# Designing a minibinder for RaiA

The target is ribosome-associated translation inhibitor RaiA from Cytophagales.

Target sequence: MQVIIKSVHFTAGSDLEKYATEKIERLKKFNDQIIRAHVTLSLESGSSPEKRSCEVLLSIPGEDPYLKKTASSFEEAINQAADALEKVLRRMKPR

Starting binder: SARINSELAGAYAVLAARGPRYARRFARLQRAFVRRVDRLGGEERRRIYGEFRHIAGDDDEDENSVYIYIADPDAFLDRFERLVARIA

Here is the predicted structure of the unmutated complex.
């Protein structure tokens, strides 16, 4: 599974990129057909309080689930996105 | 509201990944949707947003969360077209 990370309106440090990559890579154990994960981290300045978002588009053959979580920190948004995607993937592949 | 804009952007992203013809049809319908919704009162607009949300598979009650799942792009686009057509 390839993880592609983009940041918008800020520059992600290596620690944040590593955190996002590791959290999203764990999704492969719930679906081994995932080809790619496009992760977009955005700083939504201009609102009060400033919000951070994590968008994930998974490329799975025949399916492309999309999820966006907004939170007060990138780590929280990433965690929420990964947790929600895990539930989505479990529904696709019942056990 | 900002949520509907995120939902529309998410639907476009999913459809574009499925093929350019789906993205082009969605873009056309989205323009019509926005124009017609802009003329609605607040209560009607909120109801129509809820209908779009249901069609796009977004069942999350959290306003800080957007989920888009389109299993069948043609079926989704047909349902979206019917929704747009019902807006006066």
């Amino acid at each position: 599974m390839q993880v592609i990370i983009k940041s918008v309106h800020f520059t992600a440090g290596s620690d944040l990129e590593k955190y996002a990559t590791e959290k999203i890579e764990r999704l492969k154990k719930f679906n081994d057909q995932i080809i790619r994960a496009h992760v977009t981290l955005s700083l939504e300045s201009g609102s009060s309080p400033e919000k951070r978002s994590c968008e994930v588009l998974l490329s799975i053959p025949g399916e492309d689930p999309y999820l966006k979580k907004t939170a007060s920190s990138f780590e929280e948004a990433i965690n929420q996105a990964a947790d929600a995607l895990e539930k989505v993937l479990r529904r696709m592949k019942p056990r | 509201s900002a949520r509907i804009n995120s939902e529309l952007a998410g639907a476009y992203a999913v459809l574009a990944a499925r093929g350019p013809r789906y993205a082009r049809r969605f873009a056309r319908l989205q323009r019509a949707f926005v124009r017609r919704v802009d003329r609605l009162g607040g209560e009607e607009r909120r109801r129509i947003y809820g209908e779009f949300r249901h069609i796009a598979g977004d069942d999350d009650e959290d306003e800080n969360s957007v989920y888009i799942y389109i299993a069948d792009p043609d079926a989704f686009l047909d349902r979206f077209e019917r929704l747009v057509a019902r807006i006066a």

All structures and binding changes here are computer predictions, not measurements.

## Serine 6 to arginine, glycine 10 to tryptophan

Q: In the binder's first helix, Ser6 hydrogen-bonds to target Lys68 and Gly10 grazes target Tyr66. How do larger residues fare?

A: Computed binding goes down sharply, with no reliable pose. Crowding or repulsion from Lys68 could be responsible.

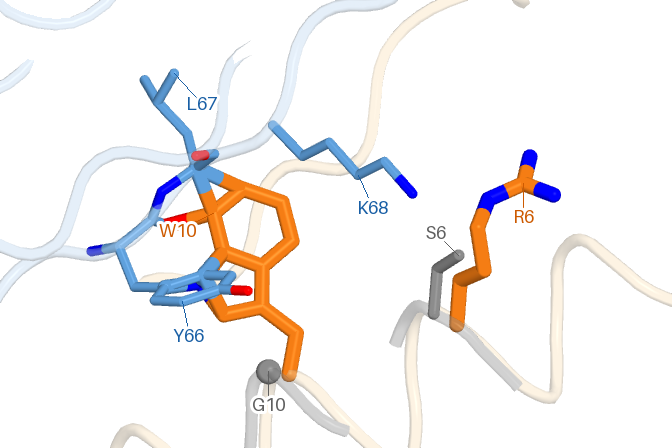
Serine 6 to arginine and glycine 10 to tryptophan near target Tyr66 and Lys68, with old side chains gray, new ones orange and target residues blue. Each close-up shows one of several predicted models, with close polar atoms joined by dashes; the text goes by what most predictions agree on, which may be fewer bonds.

## Glycine 10 to tyrosine

Q: What happens when only Gly10, beside target Tyr66, changes?

A: Predicted affinity falls steeply, and the pose is uncertain. The helix probably lies too close to the target to admit a ring.

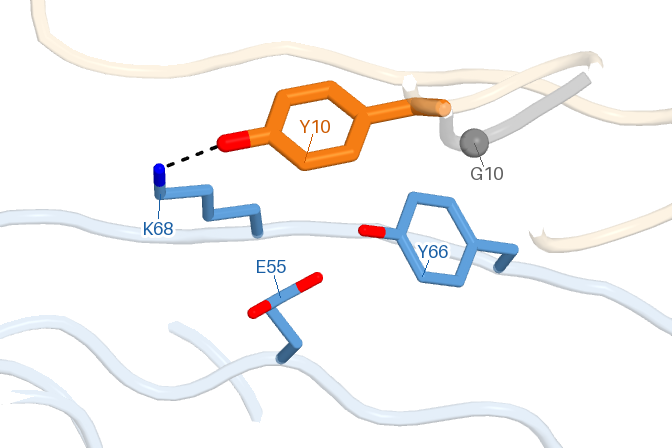
Glycine 10 to tyrosine near target Glu55, Tyr66 and Lys68.

## Asparagine 64 to serine, valine 66 to leucine

Q: The binder's loop residue Asn64 and strand residue Val66 make backbone hydrogen bonds to target Thr70 and Lys68, respectively. Asn64 also rests against Thr70. Do their side chains matter?

A: This variant scores below the running best, without a dependable pose. Either swap might unsettle the strand pairing.

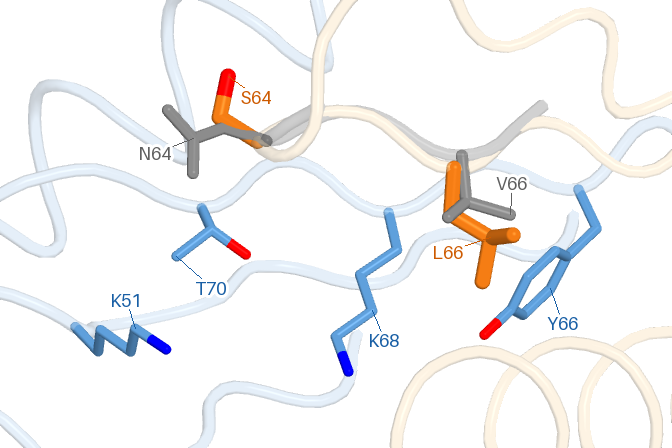
Asparagine 64 to serine and valine 66 to leucine near target Lys68 and Thr70.

## Valine 14 to lysine, asparagine 64 to glutamine, tyrosine 67 to valine

Q: Binder Val14, in the helix, skims target Leu57, Asp64 and Tyr66. Binder Asn64 meets target Thr70, and the strand's Tyr67 packs against target Leu67 and Val88. What follows?

A: The modelled interaction gets much weaker, and no placement is trustworthy. Burying lysine or shrinking position 67 may be costly.

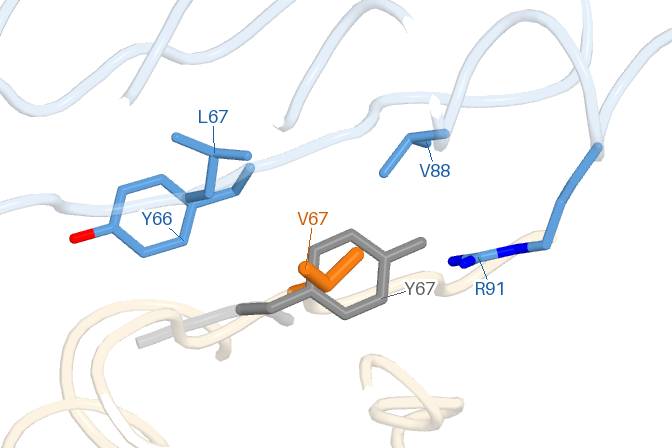
Tyrosine 67 to valine near target Leu67 and Val88.

## Alanine 2 to leucine, alanine 9 to arginine, tyrosine 69 to leucine

Q: Binder Ala2 (loop) and Ala9 (helix) make no lasting contact. Tyr69, just past the strand, hydrogen-bonds to target Glu63 and touches it and Met92. How does this trio do?

A: Computed binding goes up, making this the running best. Arg9 forms a salt bridge with target Glu55, Leu69 sits against target Pro65, and Leu2 stays clear. Charge pairing and nonpolar packing may both contribute.

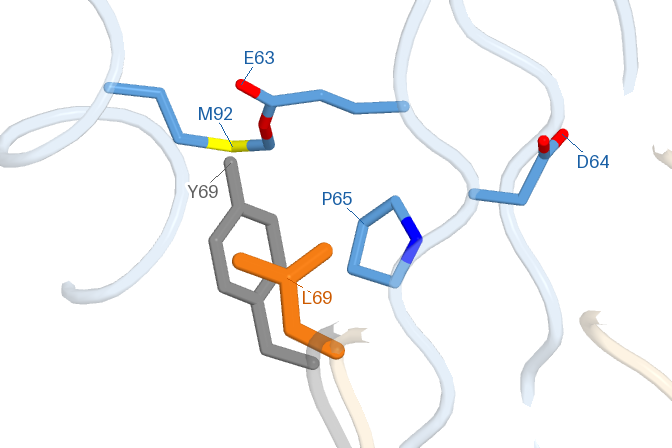
Tyrosine 69 to leucine near target Glu63, Pro65 and Met92.

## Valine 66 to threonine

Q: Binder Val66 bonds to target Lys68 through its backbone. Does adding a hydroxyl matter?

A: The swap is predicted to be harmless but no improvement, so valine stays. The bond survives, and threonine's similar branched shape probably suits the strand.

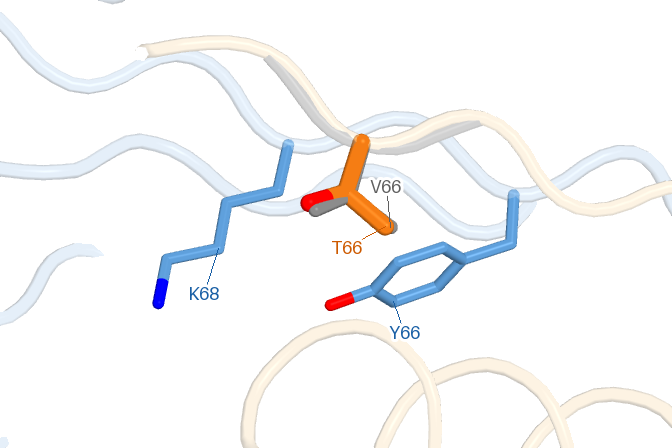
Valine 66 to threonine near target Tyr66 and Lys68.

## Serine 6 to arginine, tyrosine 67 to phenylalanine, leucine 69 to tyrosine

Q: Binder Ser6 bonds to target Lys68, Tyr67 covers target Leu67 and Val88, and Leu69 touches target Pro65. What changes?

A: Predicted affinity falls. Arg6 only leans on Lys68, Phe67 keeps its packing, and Tyr69 regains Glu63 and Met92. Hydrogen bonds to the target's Gly62 backbone and Thr70 appear, but losing the Arg9 salt bridge and binder Ser65's bond to target Lys69 may outweigh them.

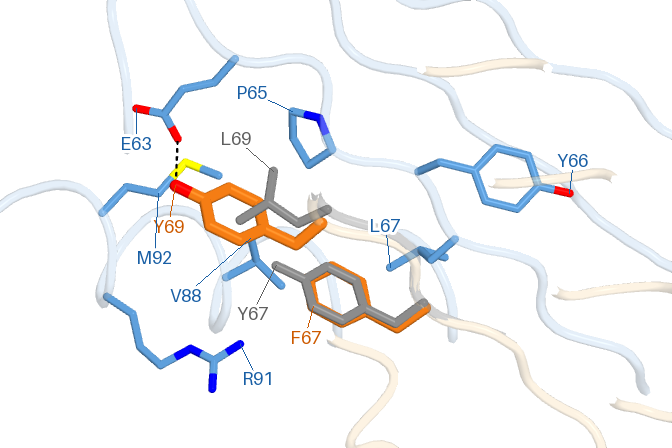
Tyrosine 67 to phenylalanine and leucine 69 to tyrosine near target Glu63, Leu67 and Val88.

## Glycine 10 to alanine, leucine 69 to valine

Q: Binder Gly10 brushes target Tyr66, and Leu69 lies against target Pro65. What do these modest swaps do?

A: The variant scores far below the running best and lacks a credible pose. Even a methyl may crowd position 10, or valine may be too short for Pro65.

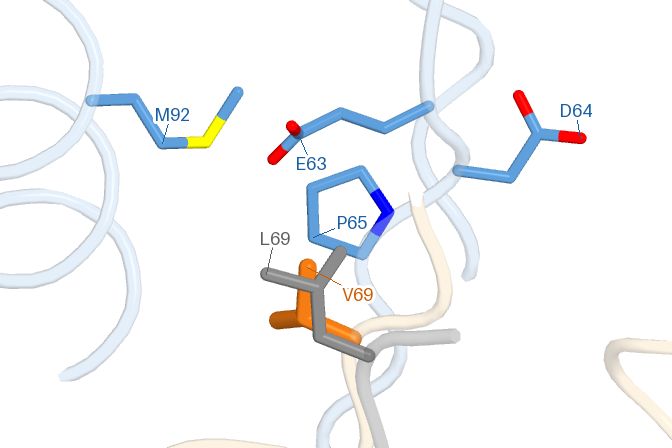
Leucine 69 to valine near target Glu63 and Pro65.

## Valine 66 to tryptophan, leucine 69 to glutamate

Q: Binder Val66 pairs with target Lys68, and Leu69 contacts target Pro65. How do bulk and charge fare?

A: Computed binding drops sharply, leaving the pose unresolved. Tryptophan may disrupt the pairing, or the target's Glu63 and Asp64 may repel glutamate.

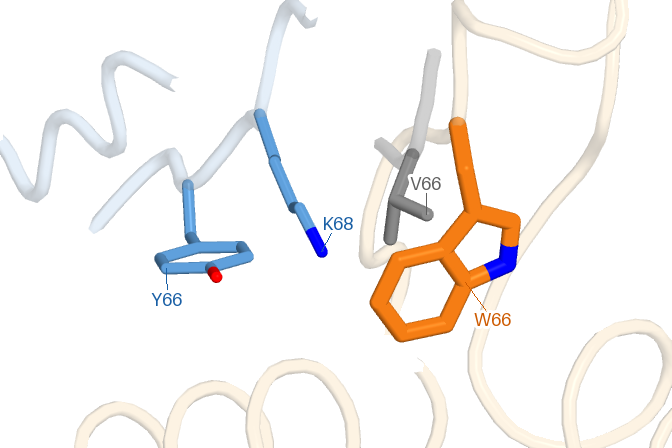
Valine 66 to tryptophan near target Tyr66 and Lys68.

## Isoleucine 68 to valine

Q: Ile68, on the binder's strand, bonds to target Tyr66 backbone to backbone and packs against it. Does one carbon count?

A: The swap is predicted to be harmful. Both contacts persist, so perhaps valine simply fills the space less well.

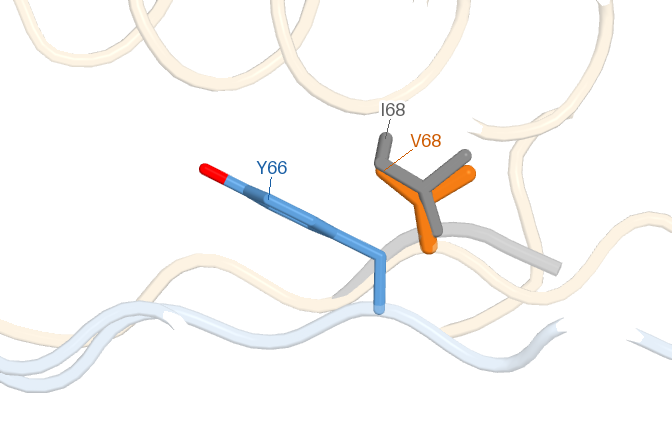
Isoleucine 68 to valine near target Tyr66.

## Asparagine 64 to serine

Q: Binder Asn64 both bonds to and rests on target Thr70. What does serine do alone?

A: The modelled interaction gets weaker. The backbone bond remains but the packing disappears, suggesting that asparagine's side chain contributes.

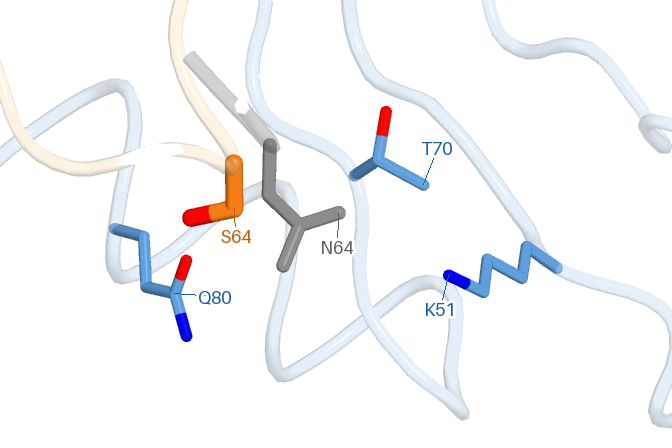
Asparagine 64 to serine near target Lys51, Thr70 and Gln80.

## Alanine 13 to leucine, alanine 71 to proline

Q: The binder's helical Ala13 scarcely reaches target Leu57, and loop residue Ala71 has no stable contact. What results?

A: Predicted affinity rises greatly, and both swaps join the running best. Leu13 packs against target Tyr66, plausibly burying more nonpolar surface. Pro71 makes no steady contact but might stiffen its loop, so the credit cannot be divided.

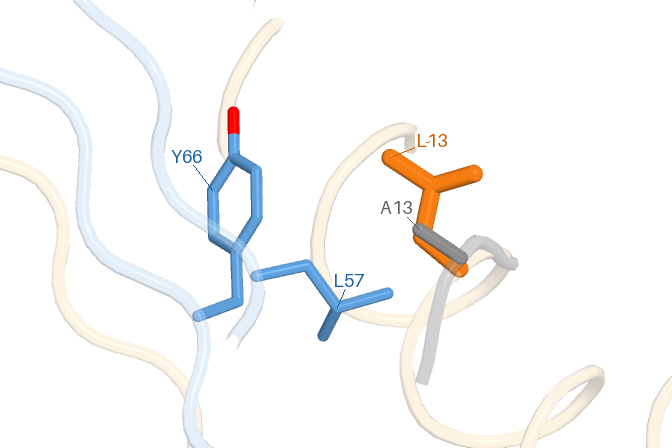
Alanine 13 to leucine near target Leu57 and Tyr66.

## Serine 6 to asparagine, valine 66 to isoleucine, leucine 69 to methionine

Q: Binder Ser6 and Val66 bond to target Lys68. Val66 now also touches target Tyr66, and Leu69 touches target Pro65 and Met92. How do similar residues compare?

A: They score below the running best. Asn6 and Ile66 keep their bonds and press on Lys68, while Met69 touches Glu63 and Pro65. The lost packing against Tyr66 and Met92 may matter.

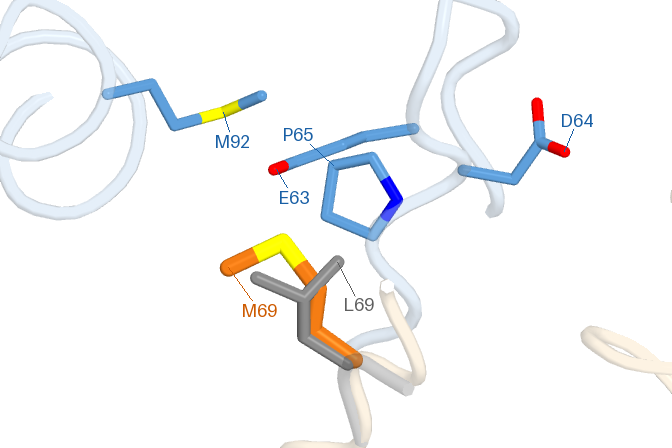
Leucine 69 to methionine near target Glu63, Pro65 and Met92.

## Tyrosine 67 to leucine

Q: Binder Tyr67 sits against target Leu67 and Val88. What happens without its ring?

A: Computed binding goes up, giving a new running best. Leucine keeps both partners, although binder Leu69 loses target Met92. The contacts don't explain the gain, but leucine may fit this nonpolar patch better.

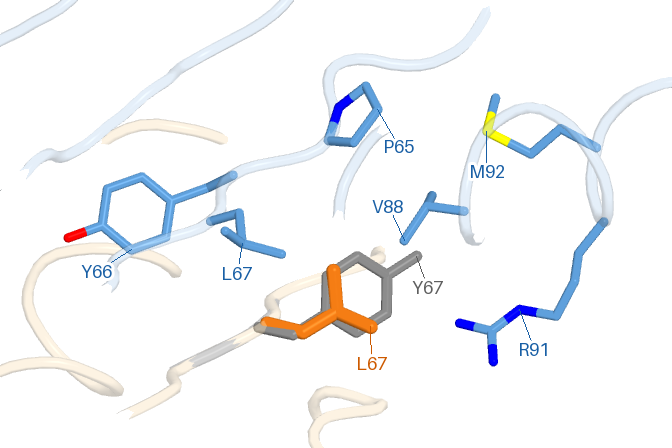
Tyrosine 67 to leucine near target Leu67 and Val88.

## Arginine 9 to lysine, valine 66 to glutamate, leucine 69 to tyrosine

Q: Binder Arg9 packs against and salt-bridges target Glu55, Val66 pairs with target Lys68, and Leu69 meets target Pro65. What is the effect?

A: The modelled interaction gets far weaker. Lys9 keeps only the salt bridge, Glu66 keeps its bond and adds Lys68 packing, and Tyr69 trades Pro65 for Glu63 and Met92. Lost packing or glutamate's poorer strand preference could be responsible.

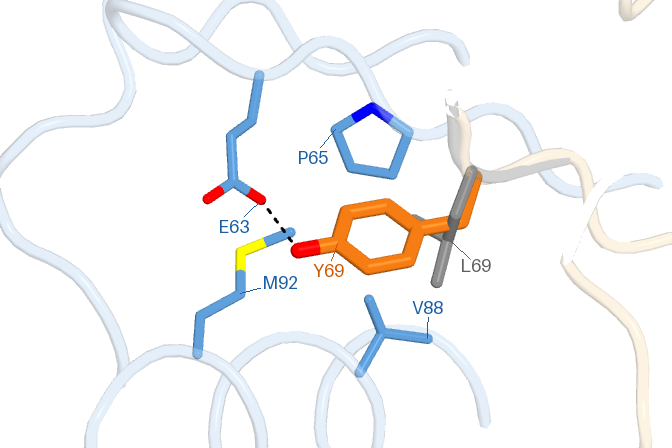
Leucine 69 to tyrosine near target Glu63, Pro65 and Met92.

## Glycine 10 to alanine, asparagine 64 to aspartate, leucine 67 to tyrosine

Q: Binder Gly10 grazes target Tyr66, Asn64 holds target Thr70, and Leu67 contacts target Leu67 and Val88. How does this variant score?

A: Predicted affinity falls steeply. Asp64 keeps only its backbone bond, and Tyr67 keeps both partners. Ala10 presses on Tyr66 while Arg9 and Leu13 lose their packing, hinting that the methyl displaces the helix.

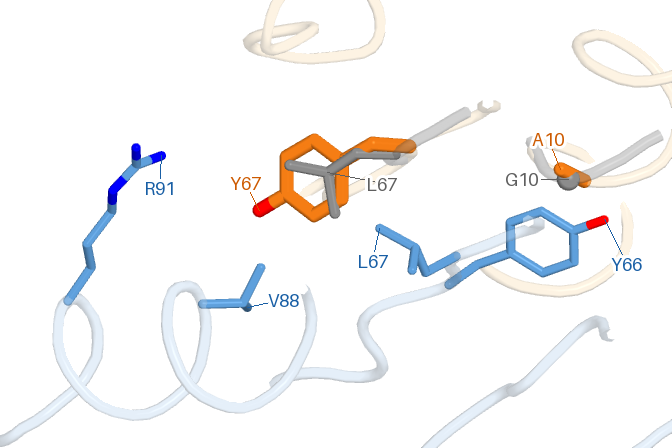
Leucine 67 to tyrosine and glycine 10 to alanine near target Tyr66, Leu67 and Val88.

## Asparagine 64 to leucine, valine 66 to tryptophan

Q: Binder Asn64 and Val66 pair with the backbone of target Thr70 and Lys68. What do larger nonpolar residues do?

A: The pair is predicted to be very harmful. Leu64 moves to target Ala84, and Trp66 merely leans on Lys68. Both backbone bonds vanish, as do links from binder Asp62 and Ser65 to target Lys69, suggesting that the strand has shifted.

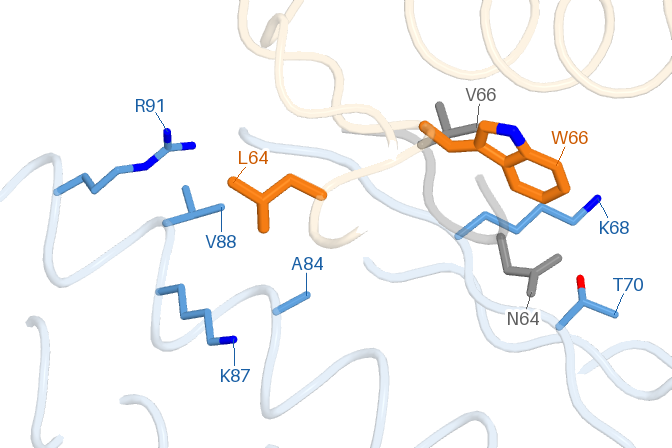
Asparagine 64 to leucine and valine 66 to tryptophan near target Lys68, Thr70 and Ala84, with the old binder laid onto the new pose.

## The best design

The best design carries Leu2, Arg9, Leu13, Leu67, Leu69 and Pro71. Its predicted binding is far stronger than the starting binder's, with a confidently modelled interface.

Final sequence: SLRINSELRGAYLVLAARGPRYARRFARLQRAFVRRVDRLGGEERRRIYGEFRHIAGDDDEDENSVLILIPDPDAFLDRFERLVARIA

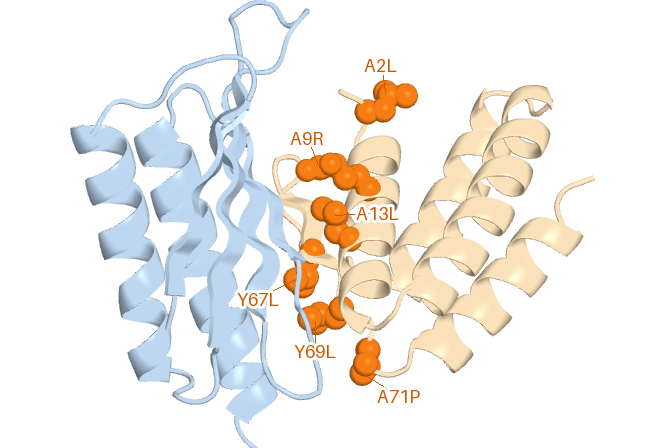
The final complex, with the target pale blue, the binder pale orange and changed side chains as orange spheres.

## What this target wants

The predictions favor a binder whose residues 64, 66 and 68 pair with the backbone of target Thr70, Lys68 and Tyr66. They prefer asparagine at 64, valine or threonine at 66, isoleucine over valine at 68, and leucine over tyrosine at 67, facing target Leu67 and Val88.

Swaps made in groups give less certain support for arginine at 9 beside target Glu55, leucine at 13 on target Tyr66, and leucine at 69 on target Pro65. Binder Ser6 bonds to target Lys68, while Asp60, Asp62 and Ser65 engage target Lys69.

The models argue against replacing Asn64, putting tryptophan at 66, or adding a side chain at Gly10, though only tyrosine was tried there alone.